# Designing a nanobody against an Rgg regulator from Lactobacillus helveticus

The target is an HTH-type transcriptional regulator Rgg C-terminal domain-containing protein from Lactobacillus helveticus, and the sequence used here may be just one domain of it.

Target sequence: MTVSNFSIENHINRQNWHSLLLEAILNAIFALLKMKQLDKAKELVDGFYTMKFNENFIVEQIRINFMTSLIQYTSTKDKSEIQSQLLSIKNLGLDHLYNDLKFAANQIFSLY

The binder is a 112-residue nanobody with this starting sequence: EVQLVESGGGLVQAGGSLRLSCVASGITISNKILAWYRQPPGNERDWVATIYVFGTNYADSVKGRFTVSRDNAKNTLYLQMNSLEPEDTATYYCWDWSTDIWGQGTLVTVSS

Co-folded model of the target and the binder:
């Protein structure tokens, strides 16, 4: 086993742990939305913003803002902010994220 | 207990500027998600802008002309509106994402 392989595994594990934690919270927020447990979803959003959060987690910042706009839609029934965010994500060239979030939004639109 | 009070609306000529204020009580607006909506006469309420914990988002129709900001010391959300157009005529509302509470609104009339 080489030193470079060990270093890559440690780096991946540390970044993956932080990324996996943030991703798990984001997935839980969406699951709560699908279950129509809005108060709990809002609590997790608030909790997400209390975590140490830096600019290196740009995809997570995009996703949390998107989740908050989905929750906002459940109250306002206004899709405009969600559509604006999807356009911005597409213009950034984040095609996989765009497709995932567009699919998630369509699920919420059908449920609410 | 929680209240949002908008002010700063009025009559302004096209091309002019206004700054709207939304003073919050019963909540602290720092690190909160807040939005501006507007309701044109005889129409549905439309999204204008959202301020997140990190970042802002704007409706395409106001992007580049309007700026949302907050002053944590005064517990106040602002909407700076520049290059106003007659189509901006509406009652403007602030909204708190976490409590789902709306203000009473402030009327903006843009004359041509």
């Amino acid at each position: 086993m080489t030193v470079s392989n060990f270093s890559i595994e440690n780096h991946i594990n540390r970044q993956n742990w932080h990324s996996l934690l943030l991703e798990a919270i984001l997935n839980a927020i969406f699951a709560l939305l699908k279950m129509k447990q809005l108060d709990k979803a809002k609590e997790l959003v608030d909790g997400f913003y209390t975590m140490k959060f830096n600019e290196n987690f740009i995809v997570e910042q995009i996703r949390i803002n998107f989740m908050t706009s989905l929750i906002q839609y459940t109250s306002t029934k206004d899709k405009s902010e969600i559509q604006s965010q999807l356009l911005s994500i597409k213009n950034l060239g984040l095609d996989h994220l765009y497709n995932d979030l567009k699919f998630a939004a369509n699920q919420i639109f059908s449920l609410y | 207990e929680v209240q949002l009070v908008e002010s700063g609306g009025g009559l302004v000529q096209a091309g002019g500027s206004l700054r709207l204020s939304c003073v919050a009580s019963g909540i602290t607006i720092s690190n909160k998600i807040l939005a501006w909506y507007r309701q044109p006469p005889g129409n549905e309420r439309d999204w204008v802008a959202t301020i997140y914990v990190f970042g802002t988002n704007y409706a395409d129709s106001v992007k580049g002309r309007f700026t949302v900001s907050r002053d944590n010391a005064k517990n106040t959300l602002y909407l700076q509106m520049n290059s106003l157009e007659p189509e901006d005529t509406a009652t403007y509302y602030c909204w708190d994402w976490s409590t789902d509470i709306w203000g009473q609104g402030t009327l903006v009339t843009v004359s041509s």

The site is mostly helical. It runs from the target's charged K42, E43 and D46, past a hydrophobic patch around F48, Y49 and I64, to a polar stretch that includes Q72, E81, S84 and Q85. Its loops contribute F53 and D78.

All structures here are models, and every reported effect on binding comes from computation, not experiment. Residues are numbered sequentially along each chain, not by an antibody scheme. Substitutions are always in the binder, and each mutant is compared with the reference, the best design so far, which at first is the starting nanobody.

## F54W

What happens when F54 in CDR2 becomes tryptophan? Predicted binding is essentially unchanged. The phenylalanine rests against the target's Y49 and F53, while its backbone hydrogen-bonds to N65. Tryptophan keeps all of this and also reaches F48, Q61 and I64. The pocket evidently has room for the larger ring, but more contact does not automatically mean a better design. The starting nanobody remains the reference.

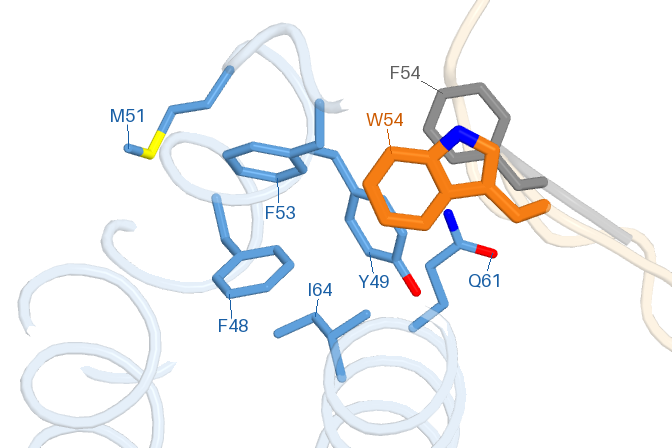
F54W beside the target's F48, Y49, M51, F53, Q61 and I64, with the old side chain gray, the new one orange and target residues blue. Here and below, any dashes link polar atoms that lie close in one sampled model; the text counts only contacts that most of the models share.

## Y58H/W95M

How does the design respond to Y58H in CDR2 together with W95M in CDR3? Predicted binding is greatly reduced, and the mutant cannot be placed reliably on the target. In the reference, Y58 only grazes the target's S84, whereas W95 lies against Q72. Trading that broad ring for a flexible chain could be costly, but this pair cannot separate the substitutions. Neither is kept.

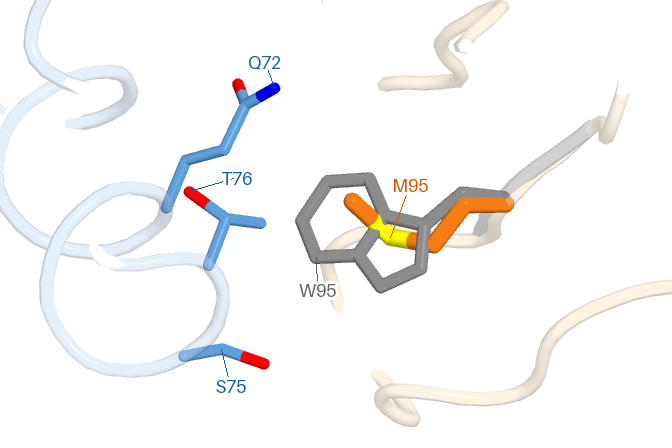
W95M, laid onto the reference pose, with the target's Q72, S75 and T76.

## N57I

What does isoleucine do in place of N57 in CDR2? It sharply reduces predicted binding. The asparagine hydrogen-bonds to the target's S84, which isoleucine's side chain cannot do. With no dependable model of the mutant complex, however, it is unclear whether the missing bond or the branched shape is responsible. The reference stays.

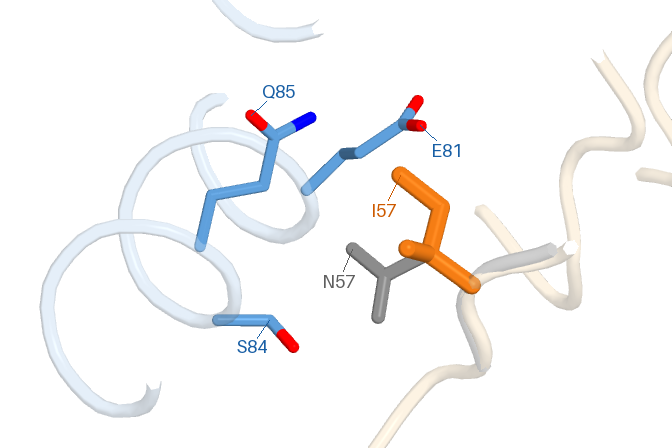
N57I, laid onto the reference pose, with the target's E81, S84 and Q85.

## N57L

And leucine at the same position? Predicted binding is again greatly reduced, with no trustworthy pose. Leucine branches farther from the backbone than isoleucine, so the branch point alone seems not to be the issue. Aliphatic chains may simply fit poorly beside the target's S84 and Q85. This mutant is dropped too.

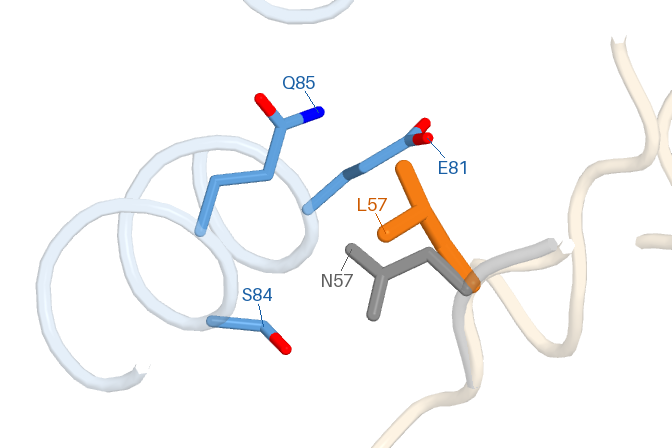
N57L, laid onto the reference pose, with the target's E81, S84 and Q85.

## F54W/N57F

What comes of combining F54W and N57F in CDR2? Predicted binding is greatly improved. W54 fills the hydrophobic pocket as before, and F57 gives up the hydrogen bond to the target's S84 to lie against Q85. Elsewhere, the binder's Y52 now packs against E81, and its S98 hydrogen-bonds to D46.

Since F54W alone made little difference, N57F probably drives the gain, although it may need W54 alongside it. A flat ring can cover a glutamine side chain in a way that branched aliphatic groups cannot, which could explain the contrast with isoleucine and leucine. This mutant becomes the reference.

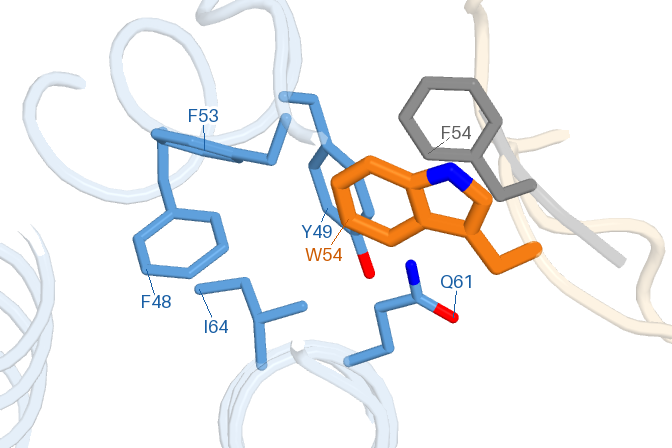
F54W in the double mutant, with the target's F48, Y49, F53, Q61 and I64.

## T50I

What is the effect of changing T50 in CDR2 to isoleucine? Predicted binding is reduced by a wide margin, and no convincing pose emerges. The threonine both touches and hydrogen-bonds to the target's E81. Isoleucine is similarly branched, but it is larger and has no hydroxyl, so it probably crowds the carboxylate while depriving it of a partner. T50 is retained.

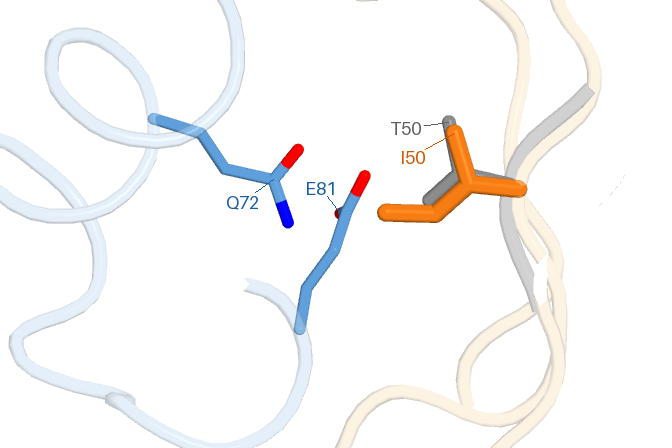
T50I, laid onto the reference pose, with the target's Q72 and E81.

## F57D/W97Y

How does F57D in CDR2 fare alongside W97Y in CDR3? The pair greatly reduces predicted binding and leaves the pose uncertain. Aspartate removes the ring lying on the target's Q85 and may bring a negative charge near E81. Tyrosine shrinks a side chain that spans the target's K42, V45, T68 and I71. Either could be harmful, and the reference is kept.

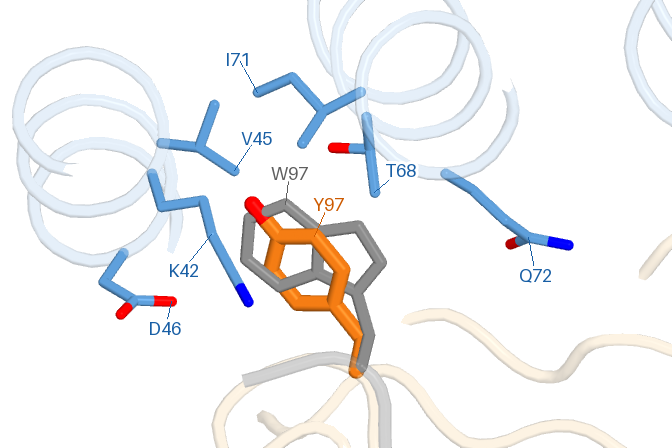
W97Y, laid onto the reference pose, with the target's K42, V45, D46, T68, I71 and Q72.

## T50R

What if position 50 carries arginine? Predicted binding is greatly reduced, with no reliable placement of the binder. A positive charge looks like a natural partner for the target's E81, but arginine is far longer than threonine. Together with T50I, this suggests a tight space that suits a small hydrogen-bonding group. The threonine stays.

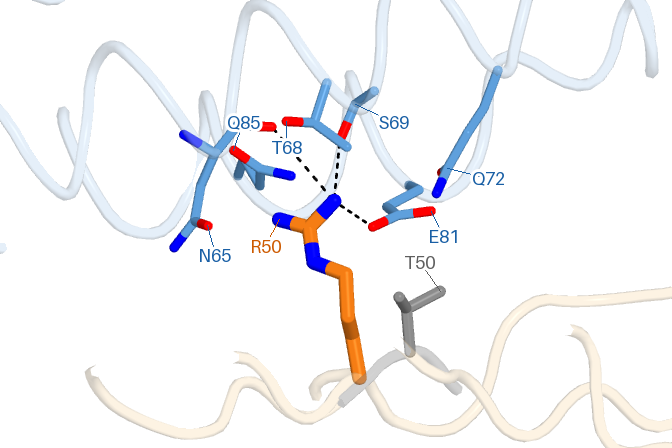
T50R with the target's N65, T68, S69, Q72, E81 and Q85.

## N31R/D100K

What follows from N31R in CDR1 plus D100K in CDR3? Predicted binding is heavily reduced, and the complex cannot be modelled with confidence. N31 has no consistent contact with the target, and D100 only brushes K42. Lysine at 100 might repel that target lysine, but the arginine's share in the loss is unknown. Both substitutions are discarded.

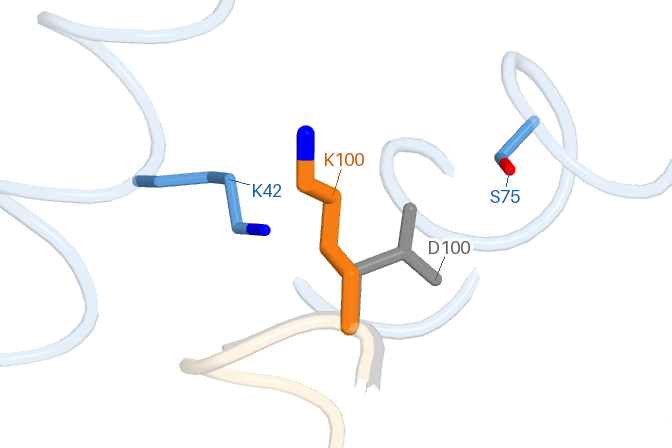
D100K, laid onto the reference pose, with the target's K42 and S75.

## W95S

What does serine do in place of W95 in CDR3? Here predicted binding is greatly reduced, again without a credible pose. Serine leaves almost nothing of the surface that tryptophan presents to the target's Q72, and the ring may also support CDR3 itself. This single substitution makes W95M a plausible cause of the earlier loss with Y58H/W95M. W95 is kept.

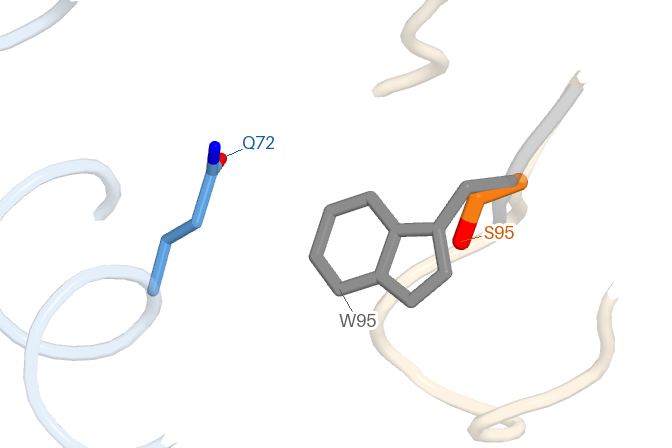
W95S, laid onto the reference pose, with the target's Q72.

## D100G

How does glycine at position 100 in CDR3 compare? It reduces predicted binding. The aspartate's faint contact with the target's K42 disappears, which hardly explains the result by itself. Longer-range attraction to that lysine may matter, or glycine may loosen the loop. The reference keeps D100.

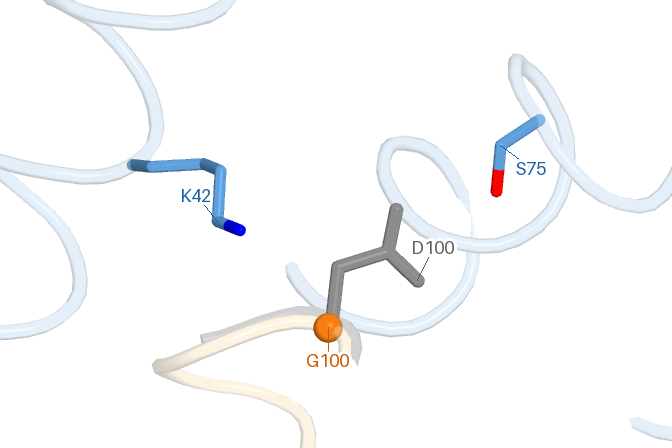
D100G with the target's K42 and S75.

## Y58N

What happens when Y58 in CDR2 becomes asparagine? Predicted binding is about unchanged. In the current reference, this position hydrogen-bonds to the target's S84 through its backbone, and asparagine does the same, so the ring appears dispensable. The binder's W97 gains contact with Q72 and its D100 bonds to S75, without a clear net benefit. The substitution is not carried forward.

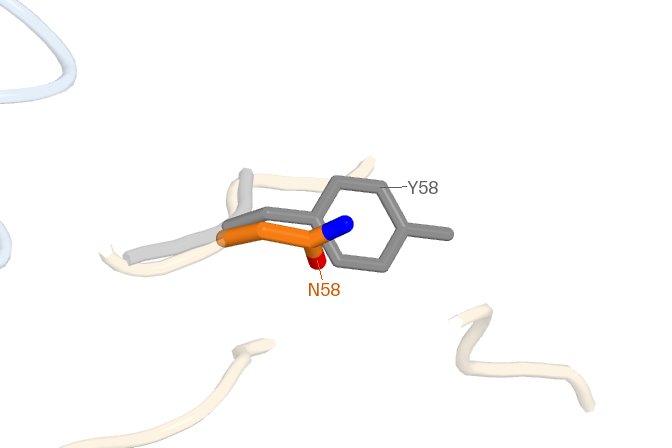
Y58N, with no target residue near enough to be drawn.

## S98K

What does lysine do in place of S98 in CDR3? Predicted binding is improved. Where serine hydrogen-bonded to the target's D46, lysine lies along that residue and forms a salt bridge with it. Its backbone also bonds to the target's K42, replacing a bond from the backbone of W97.

Nearby, the binder's W95 gains contact with T76, W97 with Q72, and D100 bonds to S75. The last two also appeared with Y58N, so the charge pairing is the likelier source of the gain. This mutant is the new reference.

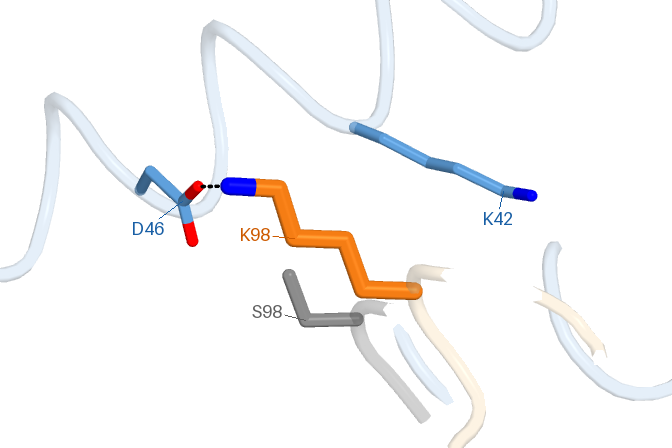
S98K with the target's K42 and D46.

## V53L/F57S

What is the result of V53L and F57S together in CDR2? They greatly reduce predicted binding. Leucine touches the target's Y49 just as valine did. Serine gives up the packing against Q85 and hydrogen-bonds to E81, while the binder's Y52 loses its packing against E81. This mutant alone cannot apportion the loss, and it is set aside.

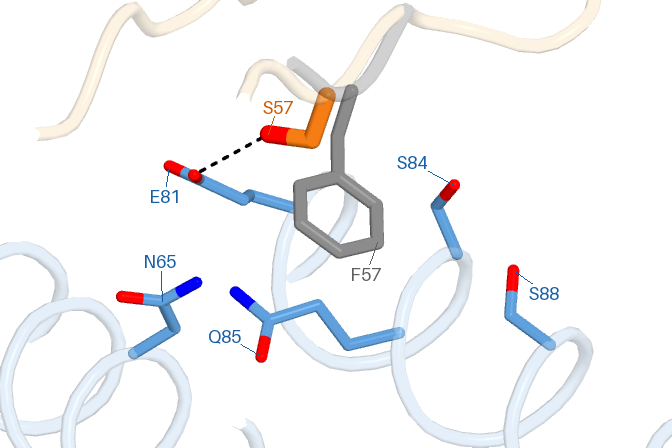
F57S in the double mutant, with the target's N65, E81, S84, Q85 and S88.

## F57S

And F57S by itself? Predicted binding is reduced, though less severely. The same contacts change, suggesting that a hydrogen bond to the target's E81 does not make up for the ring on Q85 and the lost Y52 packing. The comparison also implies that V53L adds harm in the pair, which its contacts do not explain. The reference holds.

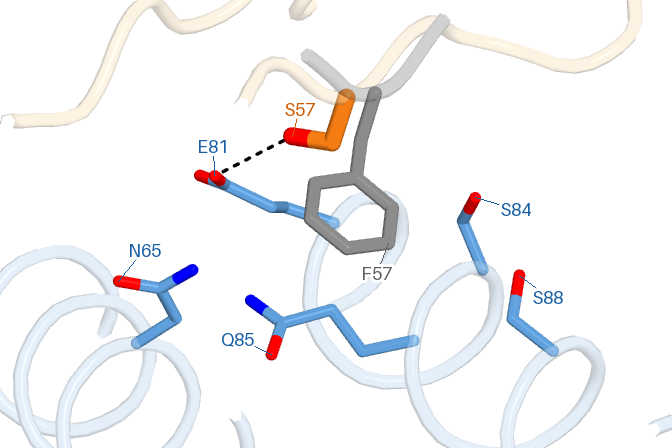
F57S with the target's N65, E81, S84, Q85 and S88.

## I33V

What does shortening I33 in CDR1 to valine do? It improves predicted binding. Valine still sits against the target's Y49 and T68. The differences are in CDR3, where W95 gains contact with the target's S75 and K98 adds a salt bridge to E43, while D100 loses its bond to S75. The smaller side chain may let the nanobody settle slightly differently. This mutant becomes the reference.

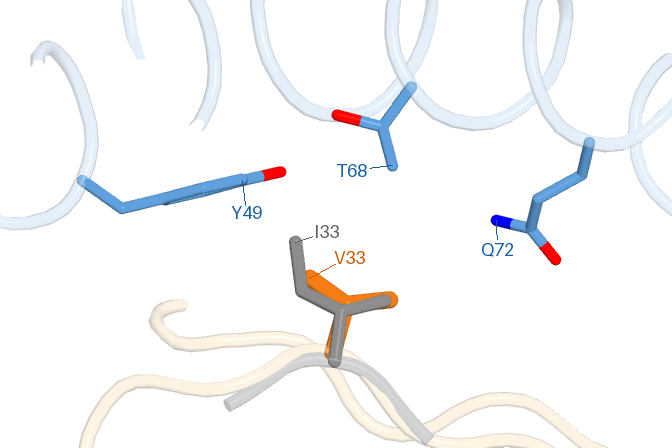
I33V with the target's Y49, T68 and Q72.

## What this target wants from a binder

The best design is I33V/F54W/N57F/S98K. It has a confidently modelled interface, and its predicted binding is greatly improved over the start.

Final sequence: EVQLVESGGGLVQAGGSLRLSCVASGITISNKVLAWYRQPPGNERDWVATIYVWGTFYADSVKGRFTVSRDNAKNTLYLQMNSLEPEDTATYYCWDWKTDIWGQGTLVTVSS

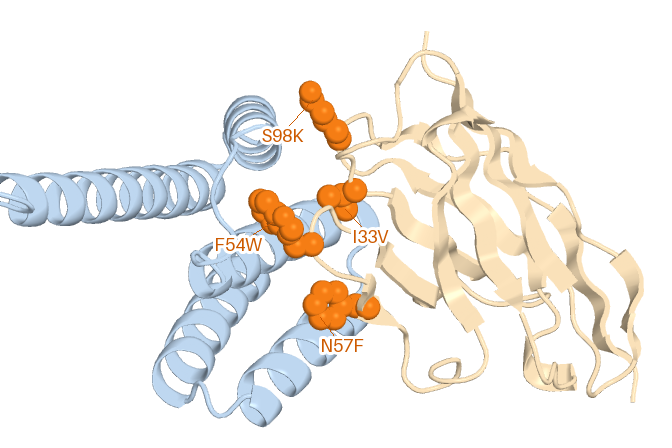
The final complex, with the target pale blue, the binder pale orange and the side chains that differ from the start as orange spheres.

The predictions favor aromatic side chains across this helical surface. The binder's F57 covers the target's Q85, W95 lies over Q72, S75 and T76, and W97 spans the surface from K42 to Q72, though it was never varied alone. Position 54 accepts phenylalanine or tryptophan against the target's Y49 and F53. Beside Y49, compact valines are favored at binder positions 33 and 53.

Polar contacts appear to need the right size as well as the right chemistry. The target's E81 hydrogen-bonds to the binder's T50, along with the untested W47 and Y52. Lysine at 98 suits the target's acidic E43 and D46, and aspartate is worth keeping at 100. Position 58 tolerates asparagine, probably because it binds through its backbone.

The predictions argue against bulky side chains at 50, branched aliphatic residues or serine at 57, shrinking W95, and glycine at 100.